# A nanobody against the helical face of a bacterial HEPN protein

The binding site on this bacterial HEPN domain-containing protein posed a problem of mixed chemistry. Its helices placed aspartates and glutamates, which are costly to strip of water, beside aromatic and aliphatic side chains, which gain from burial. A nanobody had to accommodate both with its framework and its three binding loops, CDR1, CDR2 and CDR3.

Target sequence: MTKDEHIRYWLQGAGHDLKAAESLFESKKYDWCLFIAHLVLEKAIKAIFALKHDKVPPKTHNLVKLAEQSLIELTDERQIFFDEVNDFNLEVRYPDFKHDFYNSCTKDFTEMYFNKIKENYQWLKSLIESGK

Starting nanobody: QVQLQESGGGLVQAGGSLRLSCAASGRTSGLSTMGWFRQAPGKEREFVTAILWIGGSTNYADSVKGRFTISRDNAKNTAYLQMNSLKPEDTAVYYCAGLVRVLSGGSRFKFYWGQGTQVTVSS

The predicted pose of the binder on its target:
């Protein structure tokens, strides 16, 4: 598999997962939406790793560590956000689903995080386009 | 545990302004998002606005865009809602809400509510 094929492999995986996360959001599976959305960023960063190195990306799910190993500069703001997203990969759960009021709040807050994840995904893709 | 305390509600004339505050106390190191919901008599509670604690990205309900502004002071763990050009339709109990990230190993978020503050806009 060529370098370009490895980059495409990771990006196609990220795009596939993005569609899955969107479907989960529409189905009100907000914990699963954010869990899958983490994988979108992970795969985008792995595509950058493949661009920067001629070897298999690390098996870590830690977005901050993976970004460092991929020679991606993170602002303090992005590092903190990636750390928040890392927790989605571990076990994102409803804090308390016994309150109908809470379910409405979870949707809007999930949407804010998911939109921010999508913005970072586009930013990561732009690094691939500029860094060849 | 996190406790949310709203303040700044009251009675105001249509076209007037109010500023709500929501102070978070307790274990706030995982504070991730703060926002406001409101409930008018006989209606379901609705989203008003929220802000991501880090980075300050915001979201607004269409009914309040251009009139309401959310902001935060991270050092005081406080969110503010500036409400301008108030209308009688804005009359409601306003609830602060907070999403707090639990420490690693739990891998979860907890949702907290304030007690609410009454906003009444007279015509």
């Amino acid at each position: 598999m060529t370098k370009d094929e490895h980059i495409r492999y990771w990006l196609q995986g990220a795009g596939h997962d993005l569609k899955a996360a969107e479907s989960l959001f529409e189905s009100k599976k907000y914990d699963w939406c954010l869990f899958i959305a983490h994988l979108v960023l992970e795969k985008a960063i792995k595509a950058i790793f493949a661009l920067k190195h001629d070897k298999v990306p690390p098996k870590t799910h830690n977005l901050v560590k993976l970004a460092e190993q991929s020679l991606i500069e993170l602002t303090d703001e992005r590092q903190i956000f990636f750390d928040e997203v890392n927790d989605f990969n571990l076990e994102v759960r409803y804090p308390d689903f016994k309150h109908d009021f809470y379910n409405s709040c979870t949707k809007d807050f999930t949407e804010m995080y998911f939109n921010k994840i999508k913005e970072n995904y586009q930013w990561l893709k732009s690094l691939i386009e500029s860094g060849k | 545990q996190v406790q949310l305390q709203e303040s700044g509600g009251g009675l105001v004339q249509a076209g007037g302004s109010l500023r709500l505050s929501c102070a978070a106390s307790g274990r706030t190191s995982g504070l991730s998002t703060m926002g406001w919901f409101r409930q008018a008599p006989g209606k379901e509670r609705e989203f008003v606005t929220a802000i991501l604690w880090i980075g300050g990205s915001t979201n607004y309900a269409d009914s309040v865009k251009g009139r309401f502004t959310i902001s935060r002071d991270n050092a005081k763990n406080t969110a503010y809602l500036q409400m301008n050009s108030l209308k009688p339709e804005d009359t409601a109990v306003y609830y602060c809400a907070g999403l707090v990230r639990v420490l690693s190993g739990g891998s979860r978020f907890k949702f907290y509510w304030g007690q609410g503050t009454q906003v009444t806009v007279s015509s």

All structures were predicted, and every outcome came from comparing computed interfaces rather than from measurement. Each round was built on and judged against the best design so far, called the reference. Residues were numbered sequentially along each chain, not by an antibody scheme.

## CDR2 and the nonpolar patch

Round 1 made two replacements in the binder's CDR2, L52→D and G55→S. The leucine had rested against target M112 and Y113, while the glycine only grazed target E77. The modelled interface deteriorated, and the starting design remained the reference. The variant could not be placed reliably on the target. Burying a carboxylate against a methionine and an aromatic ring was a plausible cost, although losing the glycine may also have mattered.

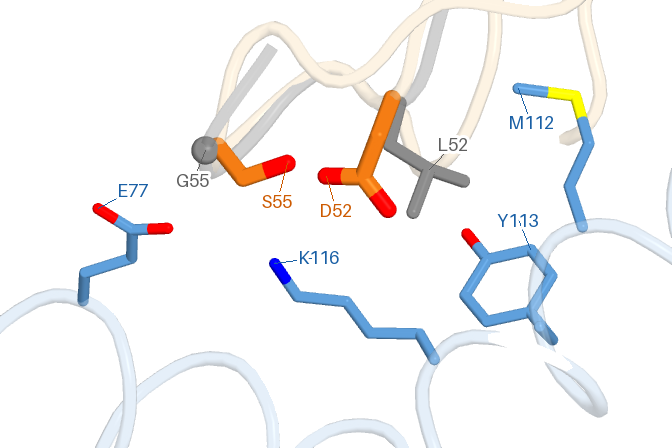
L52→D and G55→S are overlaid on the earlier pose, with old side chains in gray, new ones in orange and target E77, M112, Y113 and K116 in blue. Only one of the repeated predictions is pictured each time, with dashes for its possible hydrogen bonds; the text goes by what most predictions agree on, which may be fewer bonds.

Round 2 paired L52→F with F111→M in CDR3. Binder L52 had touched target M112 and Y113, and binder F111 had lain against target Y102, C105 and F109. The calculation favored the pair, which became the reference. In a shifted pose, F52 kept the leucine's partners and added target F81 and K116. M111 retained only target F109, and binder R45 lost its contact with target F101. The larger ring at 52 may have covered the nonpolar surface more fully, but neither replacement could be credited separately.

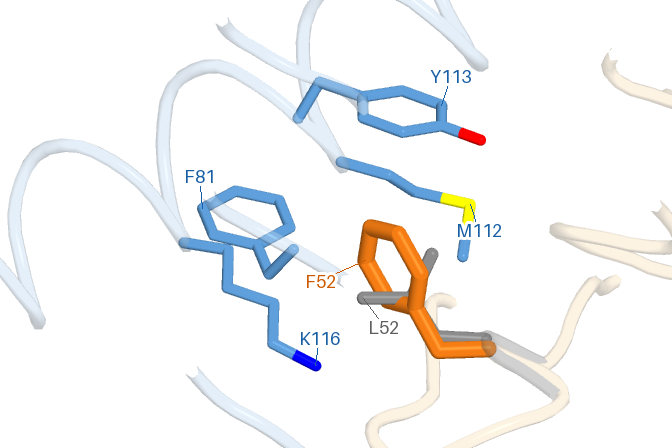
L52→F is shown among target F81, M112, Y113 and K116, with the old binder superimposed on the new pose.

In round 3, I54→L altered a CDR2 side chain that had leaned on target E77 and I80. The modelled interface deteriorated sharply, so isoleucine stayed. No dependable binding arrangement emerged. Because the two residues are isomers, shape was the likely issue: isoleucine branches next to the backbone, leucine one carbon farther out.

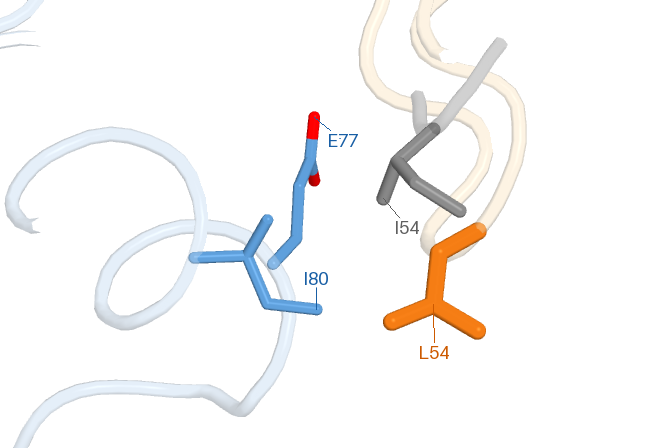
I54→L appears beside target E77 and I80.

Round 4 combined F52→W with L99→N. Binder F52 had contacted target F81, M112, Y113 and K116, and L99 in CDR3 had met the rings of target F109 and Y113. This combination was strongly disfavored by the calculation and was dropped. Its pose was too uncertain to interpret. Tryptophan may have been too bulky, asparagine too polar for its aromatic neighbours, or both.

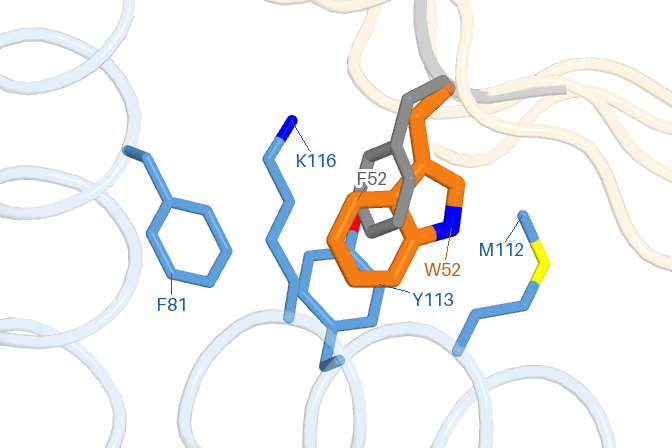
F52→W is overlaid on the earlier pose near target F81, M112, Y113 and K116.

## CDR3 and CDR1 along the helices

Round 5 introduced F109→W in the binder's CDR3, a position distinct from the target's own F109. The old residue had touched target E84 and F88, and its backbone had hydrogen-bonded to target S104. The modelled interface improved, and W109 was carried forward. It spread across target E84, D87, F88, E91 and F101 and formed a hydrogen bond to D87. Tryptophan probably suited this mixed surface because it offers both a broad ring and an NH that can donate to a carboxylate.

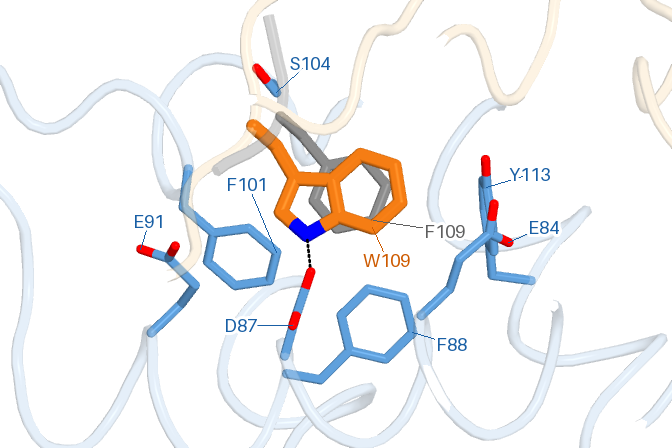
Binder F109→W is shown with target residues including E84, D87, F88, E91 and F101.

Round 6 made the CDR1 replacement T33→I, where threonine had sat against target Y113. Isoleucine was favored by the calculation and joined the reference. It reached target F109 and M112 as well as Y113, and framework residue F47 of the binder also gained a contact with target F109. Binder W109 lost touch with target F88 and E91, and binder R108 lost its backbone hydrogen bond to E91. Fuller packing on the nonpolar patch apparently outweighed those losses.

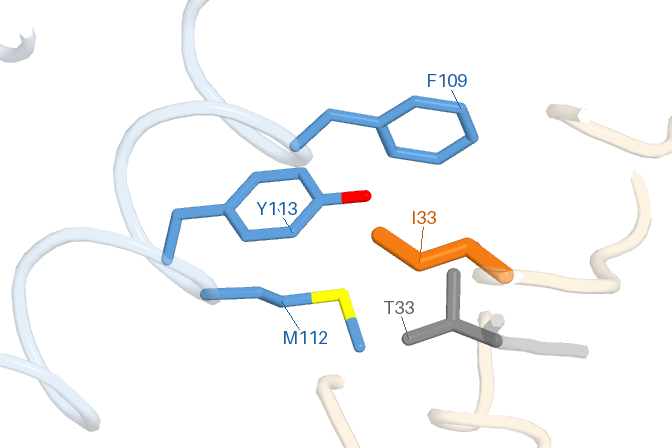
T33→I faces target F109, M112 and Y113.

In round 7, L103→N changed a CDR3 residue that had only brushed target D87. The modelled interface was essentially unchanged in quality, and the reference kept leucine. Asparagine found no lasting partner. Binder R101 and R108 gained salt bridges to target D83 and D100, respectively, while binder N59 lost its hydrogen bond to the backbone of target D108. Position 103 seemed peripheral enough to accept either side chain.

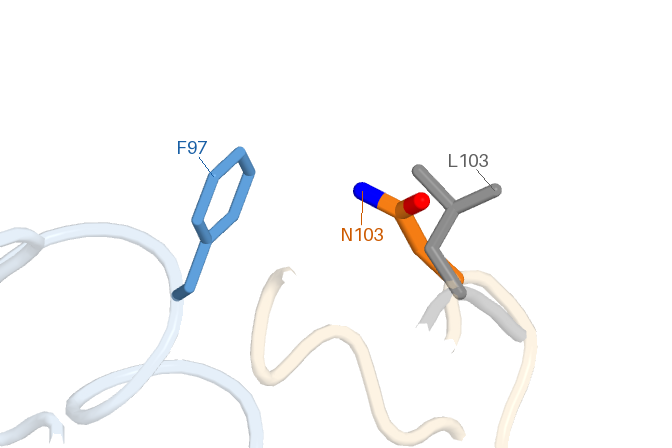
L103→N is shown with target F97, the old binder being superimposed on the new pose.

Round 8 tested S32→D in CDR1, where the serine had hydrogen-bonded to target E84 and Y113. The calculation heavily disfavored it, and serine was retained. The prediction gave no trustworthy placement. Aspartate probably failed because it removed a hydrogen-bond donor and set a negative charge beside a glutamate.

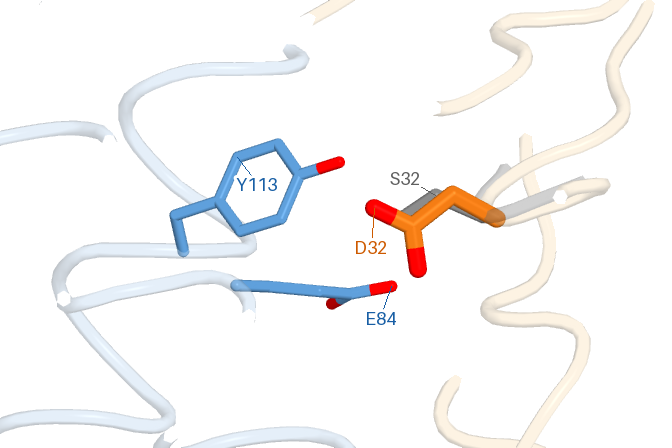
S32→D is overlaid on the earlier pose beside target E84 and Y113.

Round 9 applied W109→F to the binder, which now carried I33. In this reference, the tryptophan had contacted target E84, D87, F97 and Y113, with a hydrogen bond to D87. The modelled interface deteriorated, so W109 stayed. Phenylalanine met target E84, F88 and F101 and bonded through its backbone to target S104, but had no bond to D87. Binder F47 also lost target F109, and binder N59 its bond to target D108. Together with round 5, this suggested that tryptophan's size and NH helped in both backgrounds.

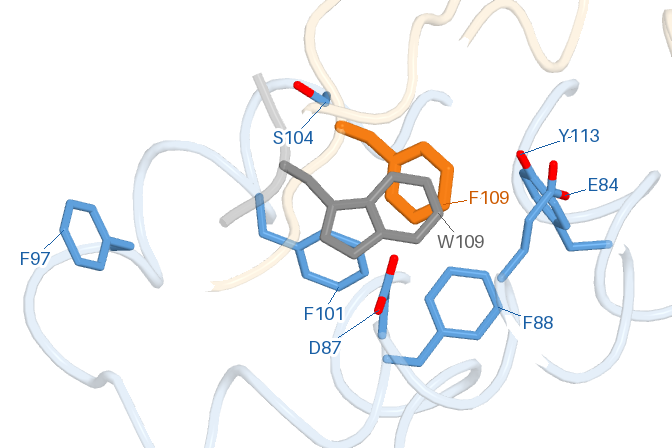
Binder W109→F is drawn with target residues including E84, D87, F88, F97 and S104.

## Around target Y113

Round 10 brought together F52→Y and K110→I. Binder F52 had rested on target M112, Y113 and K116, whereas K110 in CDR3 had scarcely reached target D100. The pair was disfavored by the calculation and set aside. Yet Y52 kept the ring's partners, added target F81 and hydrogen-bonded to the backbone of target M112 and Y113, while I110 merely skimmed target S104. Binder S57 and R101 gained polar links to target K116 and D83, although binder N59 lost its bond to target D108. These contacts did not explain the outcome.

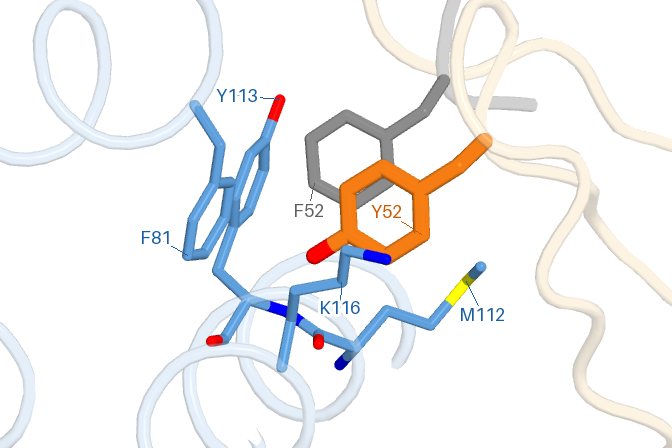
F52→Y sits among target F81, M112, Y113 and K116.

In round 11, L99→W enlarged a CDR3 residue that had nestled against target F101, F109 and Y113. The modelled interface deteriorated, leaving the reference as it was. The pose moved, with W99 touching target F109 and hydrogen-bonding to the backbone of target S104. Binder R108 gained contacts with target D87 and E91, but binder S32 lost its bond to target E84, and binder F37 and F47 both came away from target F109. The larger ring seemed to fit only by displacing other parts of the interface.

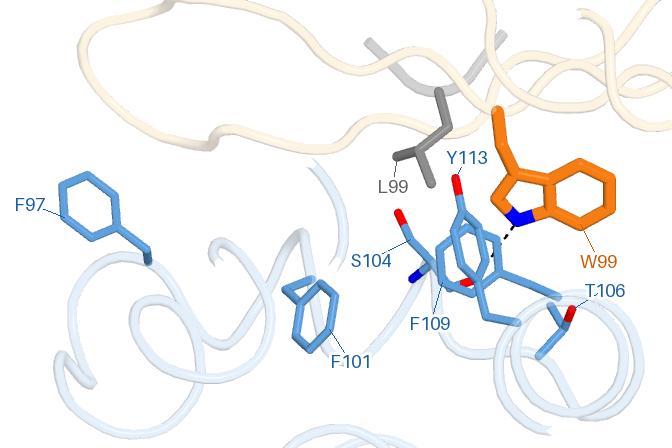
L99→W is shown with target residues including F101, S104, F109 and Y113.

Round 12 tried I33→Y, at the binder position that had spanned target F109, M112 and Y113. A large deterioration of the modelled interface followed, and I33 was kept. No credible pose was found. A space that accepted threonine and preferred isoleucine was probably too tight for a phenol ring.

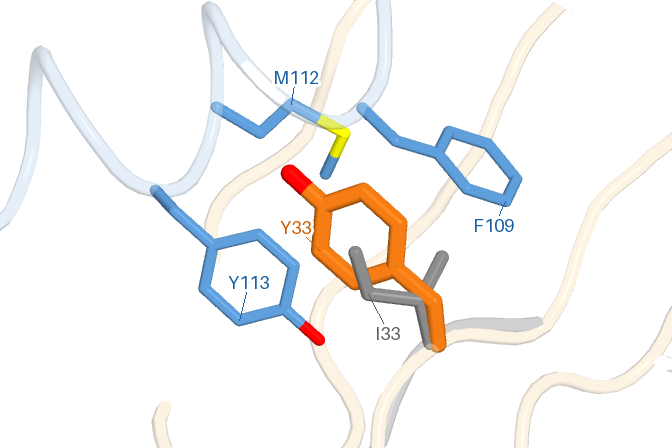
I33→Y is overlaid on the earlier pose against target F109, M112 and Y113.

Round 13 made the binder replacement S32→V, again at the hydrogen-bond partner of target E84 and Y113. Valine was strongly disfavored by the calculation and discarded. The binder's placement became uncertain. Since valine is neutral, charge repulsion could not account for both results at this position, and a need for a small hydroxyl side chain was the simpler inference.

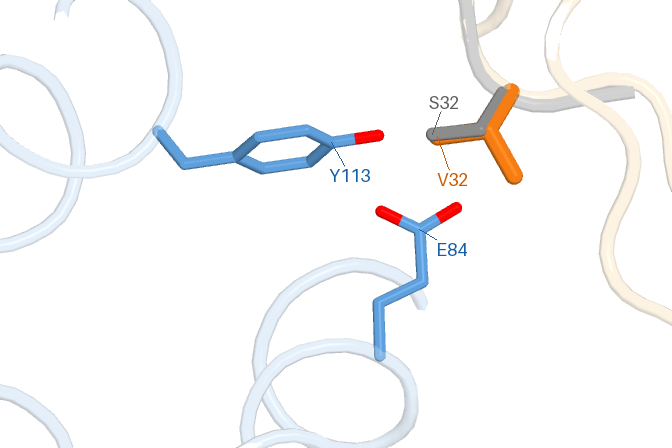
S32→V is superimposed on the earlier pose next to target E84 and Y113.

## The CDR2 flank and the acidic stretch

Round 14 joined F52→H with R101→I. Binder F52 had touched target M112, Y113 and K116. R101 in CDR3 had lain along target D83 and E84, hydrogen-bonded to the D83 backbone and formed a salt bridge with target D87. The modelled interface deteriorated severely, and neither replacement was adopted. No reliable contacts could be assigned. The lost charge pairing and the smaller, more polar ring at 52 were both plausible causes.

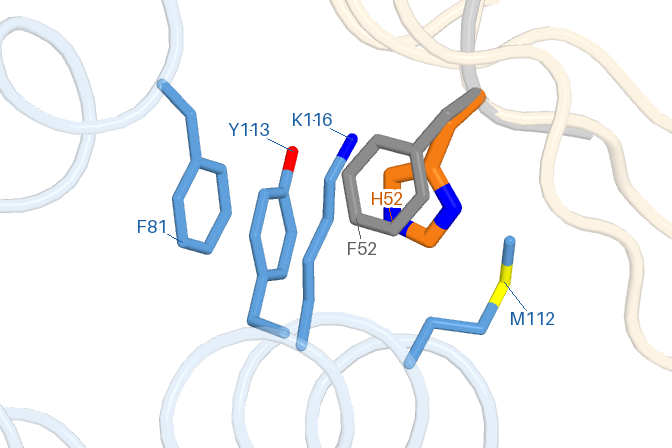
F52→H is overlaid on the earlier pose among target F81, M112, Y113 and K116.

Round 15 introduced G55→R in CDR2, where glycine had made only glancing contact with target E77. The calculation disfavored it by a wide margin, and glycine stayed. Despite the nearby glutamate, the arginine variant had no well-defined pose. The loop may have needed glycine's small size or backbone freedom, a reading also compatible with round 1.

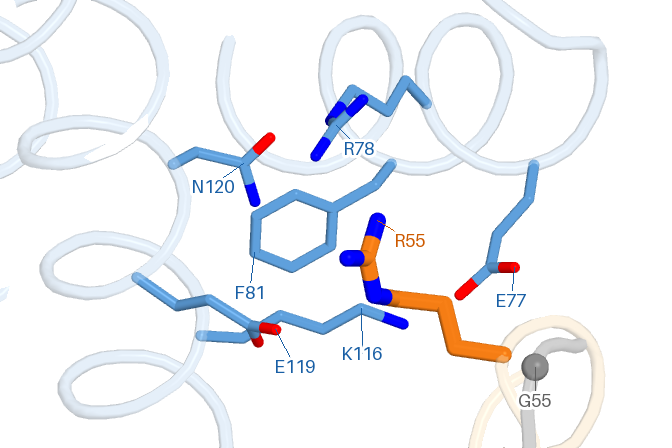
G55→R is overlaid on the earlier pose near target residues including E77, R78, F81 and K116.

## The whole interface

The best design carried T33→I, L52→F, F109→W and F111→M. The calculation favored it greatly over the start and predicted its interface with confidence.

Final nanobody: QVQLQESGGGLVQAGGSLRLSCAASGRTSGLSIMGWFRQAPGKEREFVTAIFWIGGSTNYADSVKGRFTISRDNAKNTAYLQMNSLKPEDTAVYYCAGLVRVLSGGSRWKMYWGQGTQVTVSS

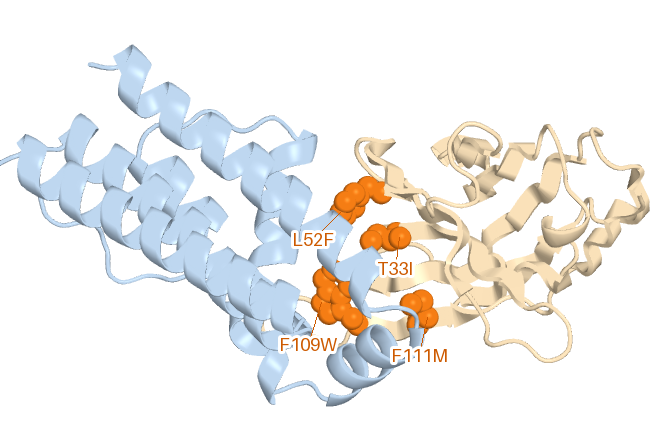
The final complex is shown with the target in pale blue, the binder in pale orange and the side chains that differ from the start as orange spheres.

Over target F109, M112 and Y113, the predictions favored nonpolar binder side chains of well-matched size: isoleucine at 33 and leucine at 99, supported by F37, F47 and A50. Large aromatics at 33 or 99 were disfavored. The best design had phenylalanine at 52, although that position was never varied alone.

Facing target D83, E84 and D87, the predictions favored hydrogen-bond donors on the binder: a small serine at 32, tryptophan at 109 and, on less direct evidence, arginine at 101. Near target E77 and I80, they favored keeping binder I54 and G55. They argued against aspartate or valine at 32, arginine at 55 and even the modest change of branching to leucine at 54.